The binder covers a patch of an endonuclease from a Thermoproteota archaeon, made up of the aromatic end of a helix, two loops and the neighbouring strands. All structures and outcomes here come from computer prediction, and none has been checked by experiment.

Target sequence: MEIKEKGKKYERELVELLKKYGWHSRRIPASLLDVIATKNDRIAVFEVKFTKEEKIKILKEQVANLYDWLSFFSYYPKKEAIIAVKFKRKGWKFINVKEIKDYSISCDMINTWIPWE

Starting binder: QEEEEEEEEEEEEENKQIKPVAEIVKGMMKYWEKKYGDEDYGLDEDDVKELASDLGININPKNIERILKLARQ

This is the structural model for those sequences.
Amino acid sequence: MEIKEKGKKYERELVELLKKYGWHSRRIPASLLDVIATKNDRIAVFEVKFTKEEKIKILKEQVANLYDWLSFFSYYPKKEAIIAVKFKRKGWKFINVKEIKDYSISCDMINTWIPWE
Amino acid sequence: QEEEEEEEEEEEEENKQIKPVAEIVKGMMKYWEKKYGDEDYGLDEDDVKELASDLGININPKNIERILKLARQ
Repeated sequence: MEIKEKGKKYERELVELLKKYGWHSRRIPASLLDVIATKNDRIAVFEVKFTKEEKIKILKEQVANLYDWLSFFSYYPKKEAIIAVKFKRKGWKFINVKEIKDYSISCDMINTWIPWE
Repeated sequence: QEEEEEEEEEEEEENKQIKPVAEIVKGMMKYWEKKYGDEDYGLDEDDVKELASDLGININPKNIERILKLARQ
């Protein structure tokens, strides 16, 4: 799966970026979840996307999967579901998705989550 | 009473190390079953060690089997 192989590259890049800012992070095997990260009392689960376009659509089913994962974590008082999009030559965008719905994420949006805080 | 407080503090500290890892392992097992229809994900002790290391959690090796048992509950 060619898309699966590209996703692994950007998943690794995200893990390294998160580690740079003090997170413990790893990819989860078998595409069960793209990336998980912890920092102090926070846990964040990530859906990772790459696009050459200026926009990308995230389906509510992908968001629901993130919330299913968060439901297992009883020892982290701060739980966040994040869509991380790498826009080719424009960098990362991070959106904290607080509702299970479709999202349209553009390279011009303001981040609603940031790894350095 | 002091011995009970020390035992409770040691158990709480151990649980802070064990339970976060066990929750993640449980999630991996659950979603494996959901995706592939197989309840046995096949995680072993080395997989648990690697997971803990990647998450910055220092785990006493004696507790790895306990982590797997908790994850299967």

The binder's second helix lies across this patch. Its E23 hydrogen bonds to the target's S74, while its I24, M28, Y31 and W32 meet largely nonpolar surface. From the third helix, L51 and D54 reach the target's R26, D54 through a salt bridge. Every edit is to the binder, and each variant is built on and compared with the running best, initially the starting design.

Variant 1 makes the edits Y36→N and G56→Q, which are expected to hurt. Binder Y36, in the second helix, had hydrogen bonded to the backbone of target A30, and the loop residue G56 had grazed target H24. The variant cannot be placed reliably on the target. Asparagine may be too short to keep the bond, or the loop may need glycine's flexibility.

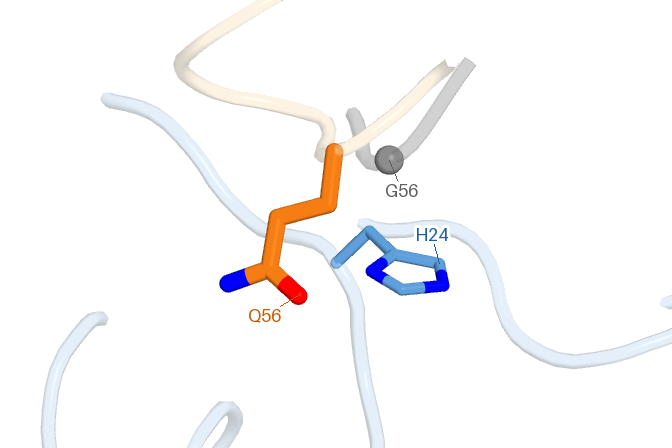
G56→Q beside target H24, with the old side chain in gray, the new one in orange and target residues in blue. Only one of the repeated predictions is pictured each time, with dashes for its possible hydrogen bonds; the text goes by what most predictions agree on, which may be fewer bonds.

Variant 2 pairs Y36→R with L55→V and is predicted to be harmful. Again the tyrosine that bonds to target A30 is removed, and the third helix's L55, in light contact with target H24, R26 and T38, is shortened. The binding position becomes uncertain. Losing Y36 is the common thread so far, though neither variant isolates it.

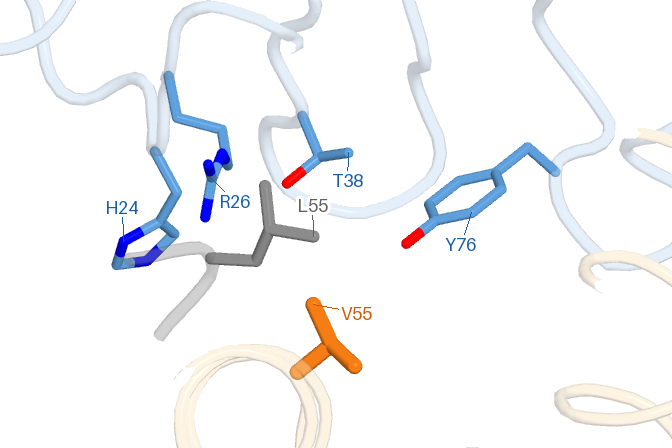
L55→V near target H24, R26, T38 and Y76, with the variant overlaid on the earlier design's pose.

Variant 3, with K19→H and Y31→M, is expected to help greatly. In the loop before the second helix, histidine rests against target Y75 as lysine did. Within that helix, methionine keeps the tyrosine's contacts with target D68, W69 and F72 but lets go of L32. A flexible, nonpolar chain may fit among the aromatic rings better than another rigid ring, although the contacts do not explain so large a gain and either edit could be responsible. Both are carried forward in the new running best.

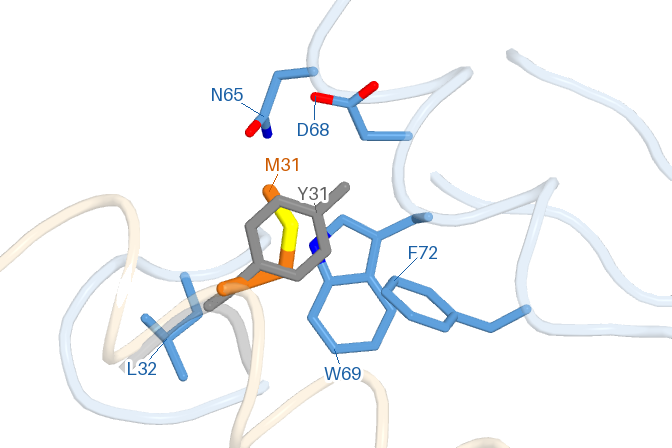
Y31→M among target L32, N65, D68, W69 and F72.

Variant 4 introduces I24→W and L55→Q, and the pair is predicted to be very harmful. Binder I24 had nestled against target I36 and F73. Tryptophan extends to R26 and T38 as well, and Q55 hydrogen bonds to target Y76. However, binder H19, P20 and E23 lose their respective contacts with target Y75, Y76 and F72. The bulky ring may push the start of the helix out of place.

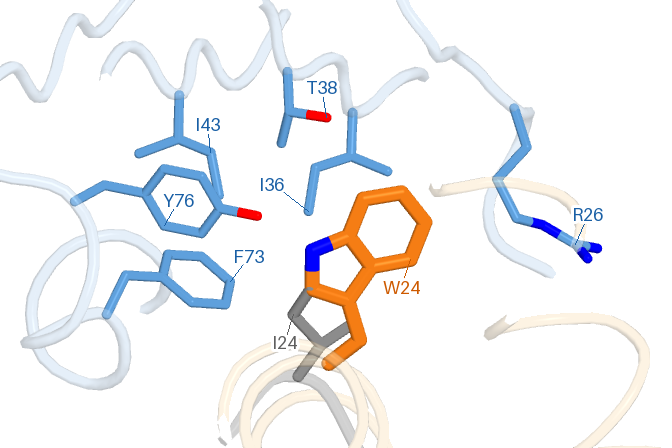
I24→W with target R26, I36, T38, I43, F73 and Y76.

In variant 5, E23→I and L55→E are expected to hurt badly. Binder E23 had lain along target F72 to Y75 and hydrogen bonded to S74, including its backbone. An isoleucine side chain cannot make those bonds, and the second edit puts a charge near the nonpolar target I36. No dependable binding arrangement emerges.

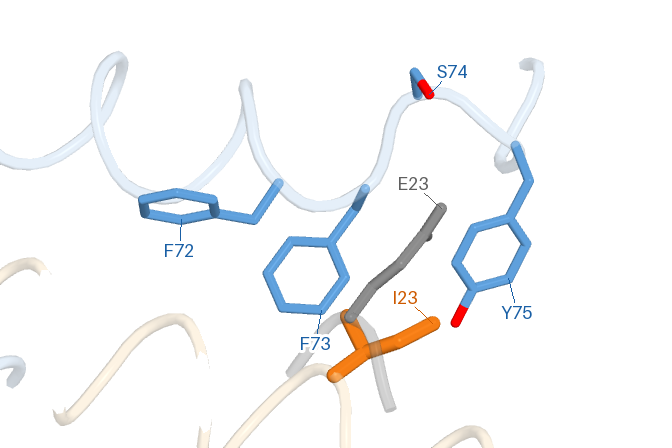
E23→I facing target F72, F73, S74 and Y75.

Variant 6 combines W32→F and Y41→T, which are predicted to be harmless but bring no clear gain. Phenylalanine covers target A30 and L32 as tryptophan did, so a smaller ring seems sufficient. The loop residue at 41 loses its contact with target L32, while binder Y36 settles against A30. The running best is unchanged.

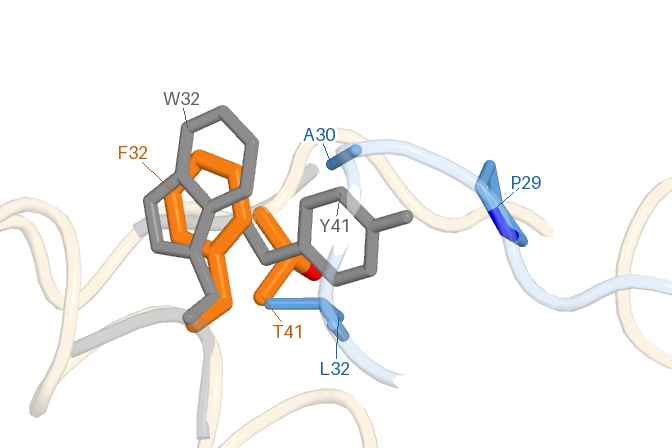
W32→F and Y41→T near target P29, A30 and L32.

Variant 7 carries P20→L and E23→F and is expected to hurt severely. At the start of the second helix, proline had touched target Y75 and Y76, whereas leucine touches F73 and Y76. F23 retains only target F73 and makes no hydrogen bonds. Even among aromatic neighbours, a ring appears to be a poor substitute for the carboxylate.

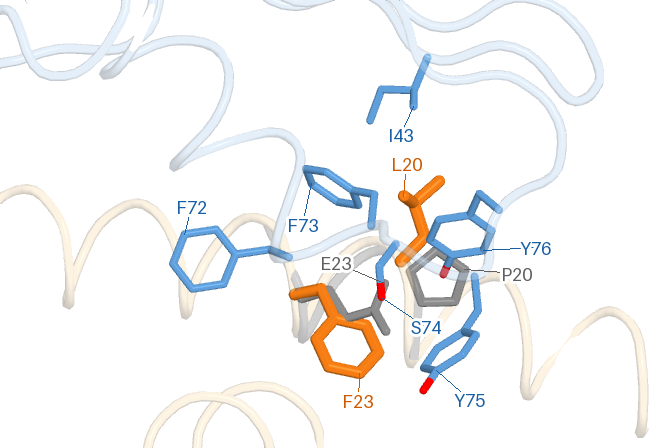
E23→F and P20→L with target I43, F72, F73, S74, Y75 and Y76.

For variant 8, M28→Y with L51→D, the prediction is substantial harm. Binder M28 had bridged target I28 and P29 in the loop and W69 in the helix. Tyrosine keeps the loop contacts but trades W69 for L32, which binder Y41 no longer touches. D51 replaces nonpolar contact with a salt bridge to target R26, yet this does not rescue the pair.

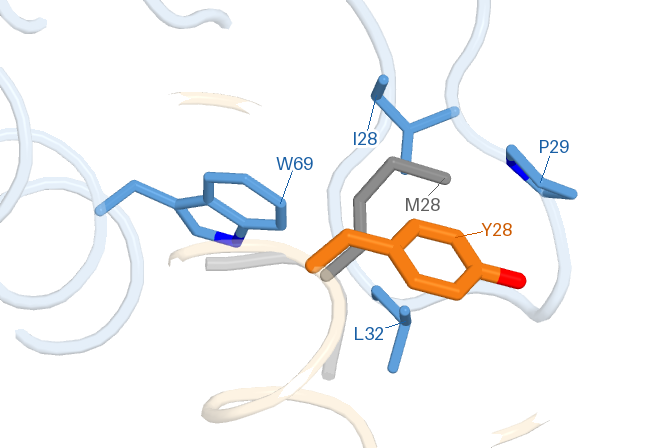
M28→Y among target I28, P29, L32 and W69.

Variant 9 makes M31→R and G56→E, edits expected to hurt a great deal. Arginine might in principle pair with target D68, but it also brings a charge to where methionine lay against W69 and F72. The loop glycine near target H24 is replaced too. With the binder's placement unresolved, neither cause can be singled out.

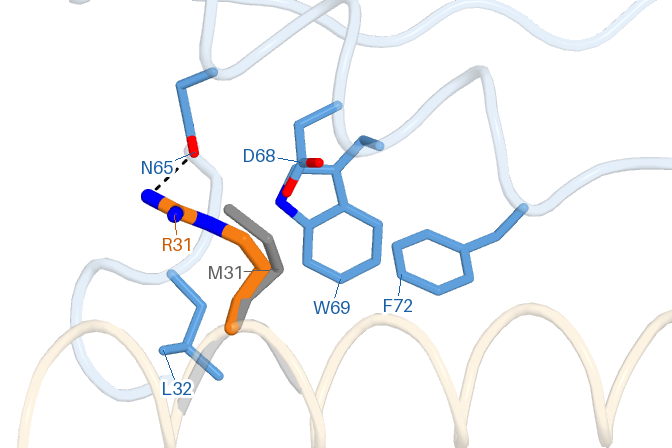
M31→R near target L32, N65, D68, W69 and F72.

Variant 10, H19→D plus L51→Y, is predicted to be highly harmful. Aspartate gives up histidine's contact with target Y75, while tyrosine leans on target R26 as leucine did. Binder E50 gains a salt bridge to R26 and L55 a backbone hydrogen bond to target T38, but M28 loses target I28. The lost packing may outweigh the added polar contacts.

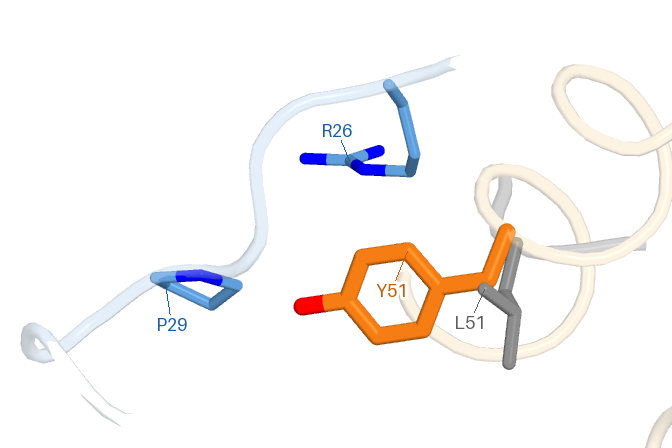
L51→Y beside target R26 and P29.

With E23→D and L55→F, variant 11 is predicted to be harmless, about level with the running best, which stays. Aspartate's packing shrinks to target F73, but it still hydrogen bonds to S74 and adds a bond to the Y75 backbone. F55 lies more fully on target H24, R26, I36 and T38 than leucine did. Binder K26 gains target F72, while I24 loses F73 and M28 loses I28. Keeping the carboxylate plausibly matters most at 23, though F55 could be offsetting a cost.

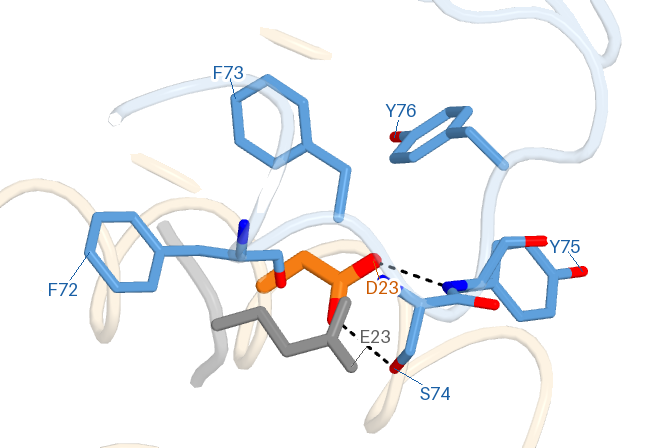
E23→D with target F72, F73, S74, Y75 and Y76.

Variant 12 exchanges two methionines, M28→F and M31→Q, and is expected to hurt heavily. Like tyrosine before it, F28 touches target L32 instead of W69. The polar Q31 keeps target W69 but loses D68 and F72. Contacts shift elsewhere too, with binder P20 leaving target Y76 and I24 leaving I36, suggesting that the helix sits differently.

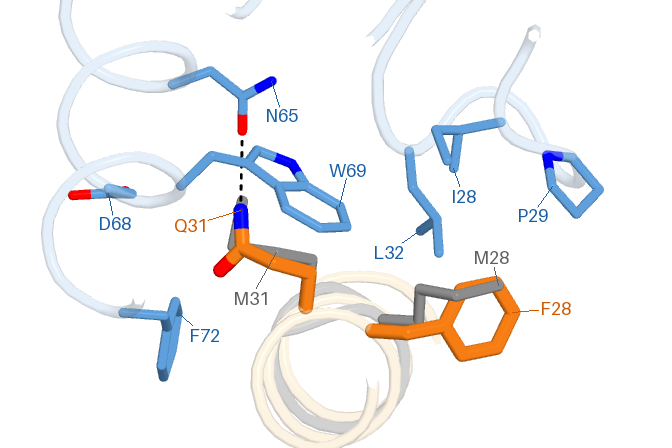
M31→Q and M28→F among target I28, P29, L32, N65, D68, W69 and F72.

Variant 13 joins E23→F to Y41→S and is predicted to be strongly harmful. F23 touches only target Y75, without the bonds to S74, and S41 loses target L32. Because that same L32 contact was given up in variant 6 without evident cost, position 23 is the likelier cause.

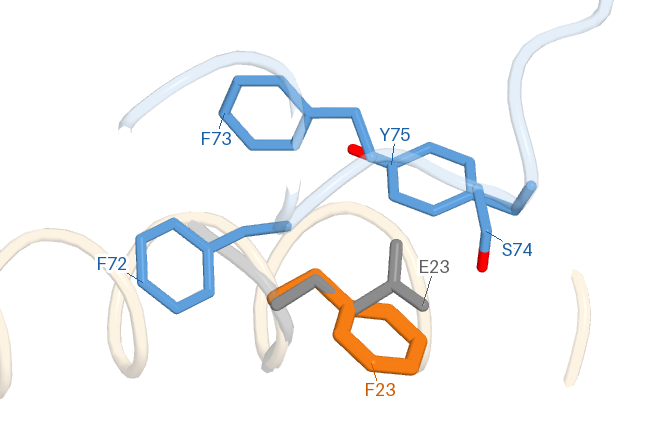
E23→F alongside target F72, F73, S74 and Y75.

In variant 14, Y36→R and L51→F are expected to hurt considerably. R36 finds no lasting partner in place of the tyrosine's bond to target A30, and binder K35 loses its bond to the backbone of target S31. F51 preserves the contact with target R26. The visible damage is therefore at the A30 loop, where tyrosine may hold its hydroxyl in place better than a flexible arginine holds its tip.

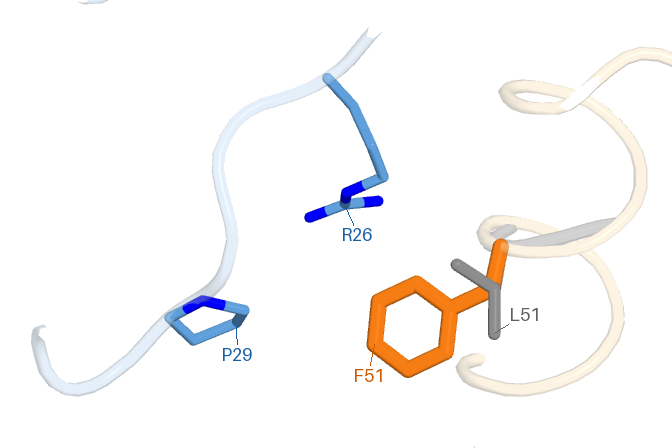
L51→F next to target R26 and P29.

Variant 15 has E23→L and K35→R, predicted to be very harmful together. Late in the second helix, arginine reproduces lysine's bond to the backbone of target S31. L23 rests on target F73 and Y75 but cannot bond to S74, which again points to the missing carboxylate.

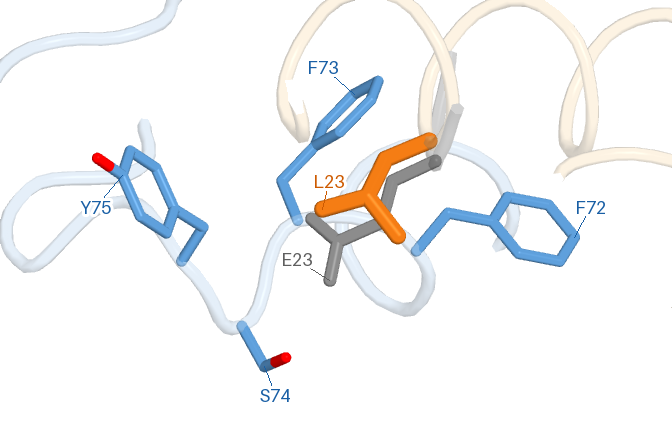
L23 replaces glutamate in the edit E23→L, shown with target F72, F73, S74 and Y75.

Variant 16 makes K35→N and G42→T and is expected to help. Asparagine drops the bond to target S31 and only brushes S31 and L32. Position 42, in a loop, stays clear of the target before and after. Elsewhere, binder I18 takes over target Y75 from H19 and E23's packing, K26 meets target F72, and L55 meets target S25. The edited residues' own contacts do not explain the gain, which may come from a small change in how the binder sits. Both edits are kept in the new running best.

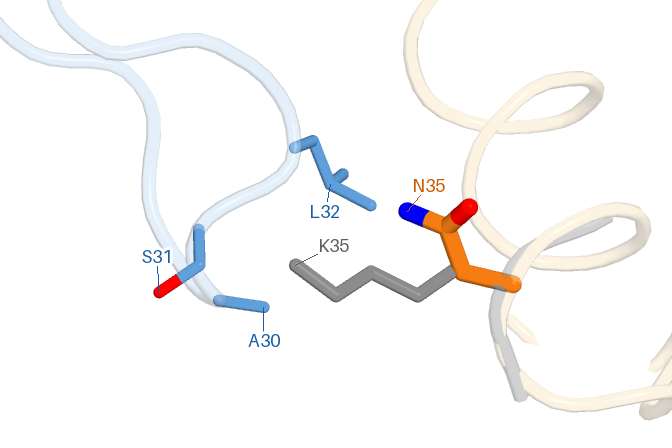
K35→N beside target A30, S31 and L32.

Variant 17, E14→N with I24→P, is expected to hurt sharply. Binder E14, in the first helix, had no persistent contact with the target, whereas I24 sat against target I36 and F73. Proline lacks a backbone NH and probably distorts the second helix just beside E23. The prediction no longer settles on a binding position.

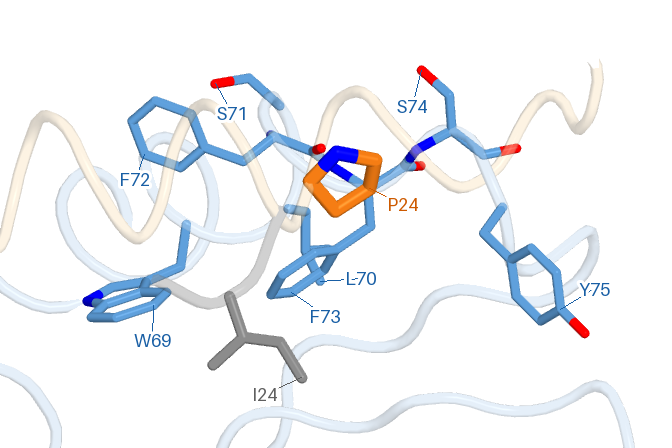
I24→P near target W69 through Y75, with the variant overlaid on the earlier design's pose.

Variant 18 brings G27→M and M31→V, predicted to be severely harmful. Binder G27 had just skimmed target W69 and F72, so a long side chain there may collide with them. One helical turn along, valine probably cannot span target L32, D68, W69 and F72 as M31 does in the running best. The modelled placement is too uncertain to separate these explanations.

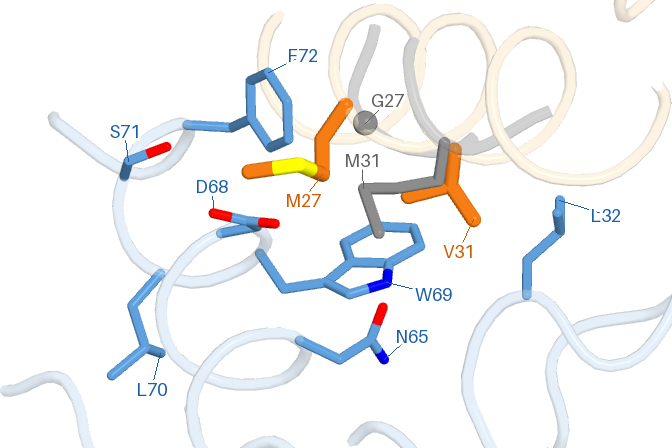
M31→V and G27→M near target L32, N65 and D68 through F72, with the variant overlaid on the earlier design's pose.

In variant 19, E23→R and L51→V are expected to hurt greatly. Binder E23 had been bonding to the backbone of target S74 and Y75, and arginine replaces this acceptor with a positively charged donor. Valine shortens the side chain resting on target R26. No reliable complex results, consistent with the other variants that remove the acid at 23.

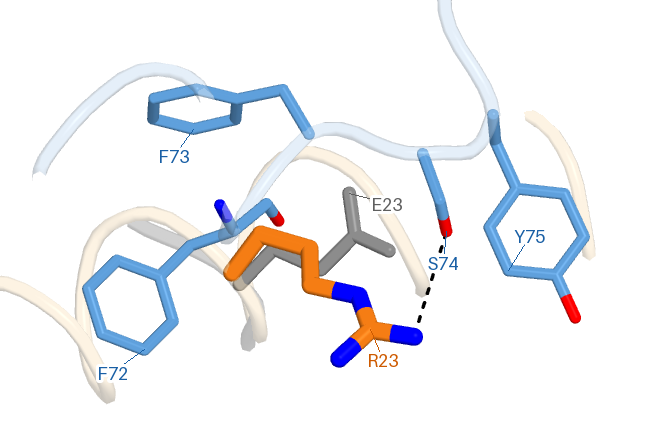
E23→R facing target F72, F73, S74 and Y75.

The overall best is variant 16, carrying K19→H, Y31→M, K35→N and G42→T. It is predicted to be far better than the start, with a confidently modelled interface that also includes a salt bridge from binder K34 to target D68.

Final binder: QEEEEEEEEEEEEENKQIHPVAEIVKGMMKMWEKNYGDEDYTLDEDDVKELASDLGININPKNIERILKLARQ

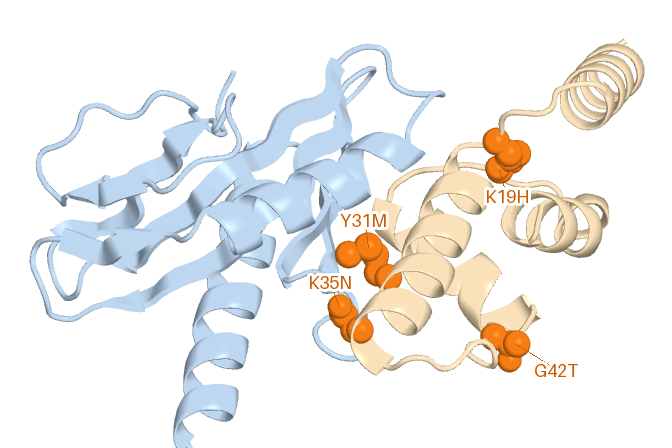
The final complex, with the target in pale blue, the binder in pale orange and side chains that differ from the start as orange spheres.

The predictions favor a binder that lays one helix across the target's nonpolar patch, with polar anchors toward each end, although the paired edits make every single-position preference an inference. At binder position 23 they favor a carboxylate, glutamate or possibly aspartate, bonding to target S74 and Y75. At 36 they favor tyrosine, bonding to the backbone of target A30.

Between these anchors, the favored side chains are nonpolar and closely fitted: isoleucine at 24 against target I36 and F73, glycine at 27, methionines at 28 and 31 around target W69, and tryptophan or phenylalanine at 32 over target A30 and L32. On the third helix, leucine at 51 and aspartate at 54 hold target R26, and 55 accepts leucine or phenylalanine. The binder's contacts from K35 and Y41 appear dispensable.

The predictions argue against nonpolar or positive residues at 23, tryptophan or proline at 24, rings at 28, polar or short side chains at 31, and replacing Y36. An extra salt bridge or hydrogen bond is not expected to make up for disturbed packing along the second helix.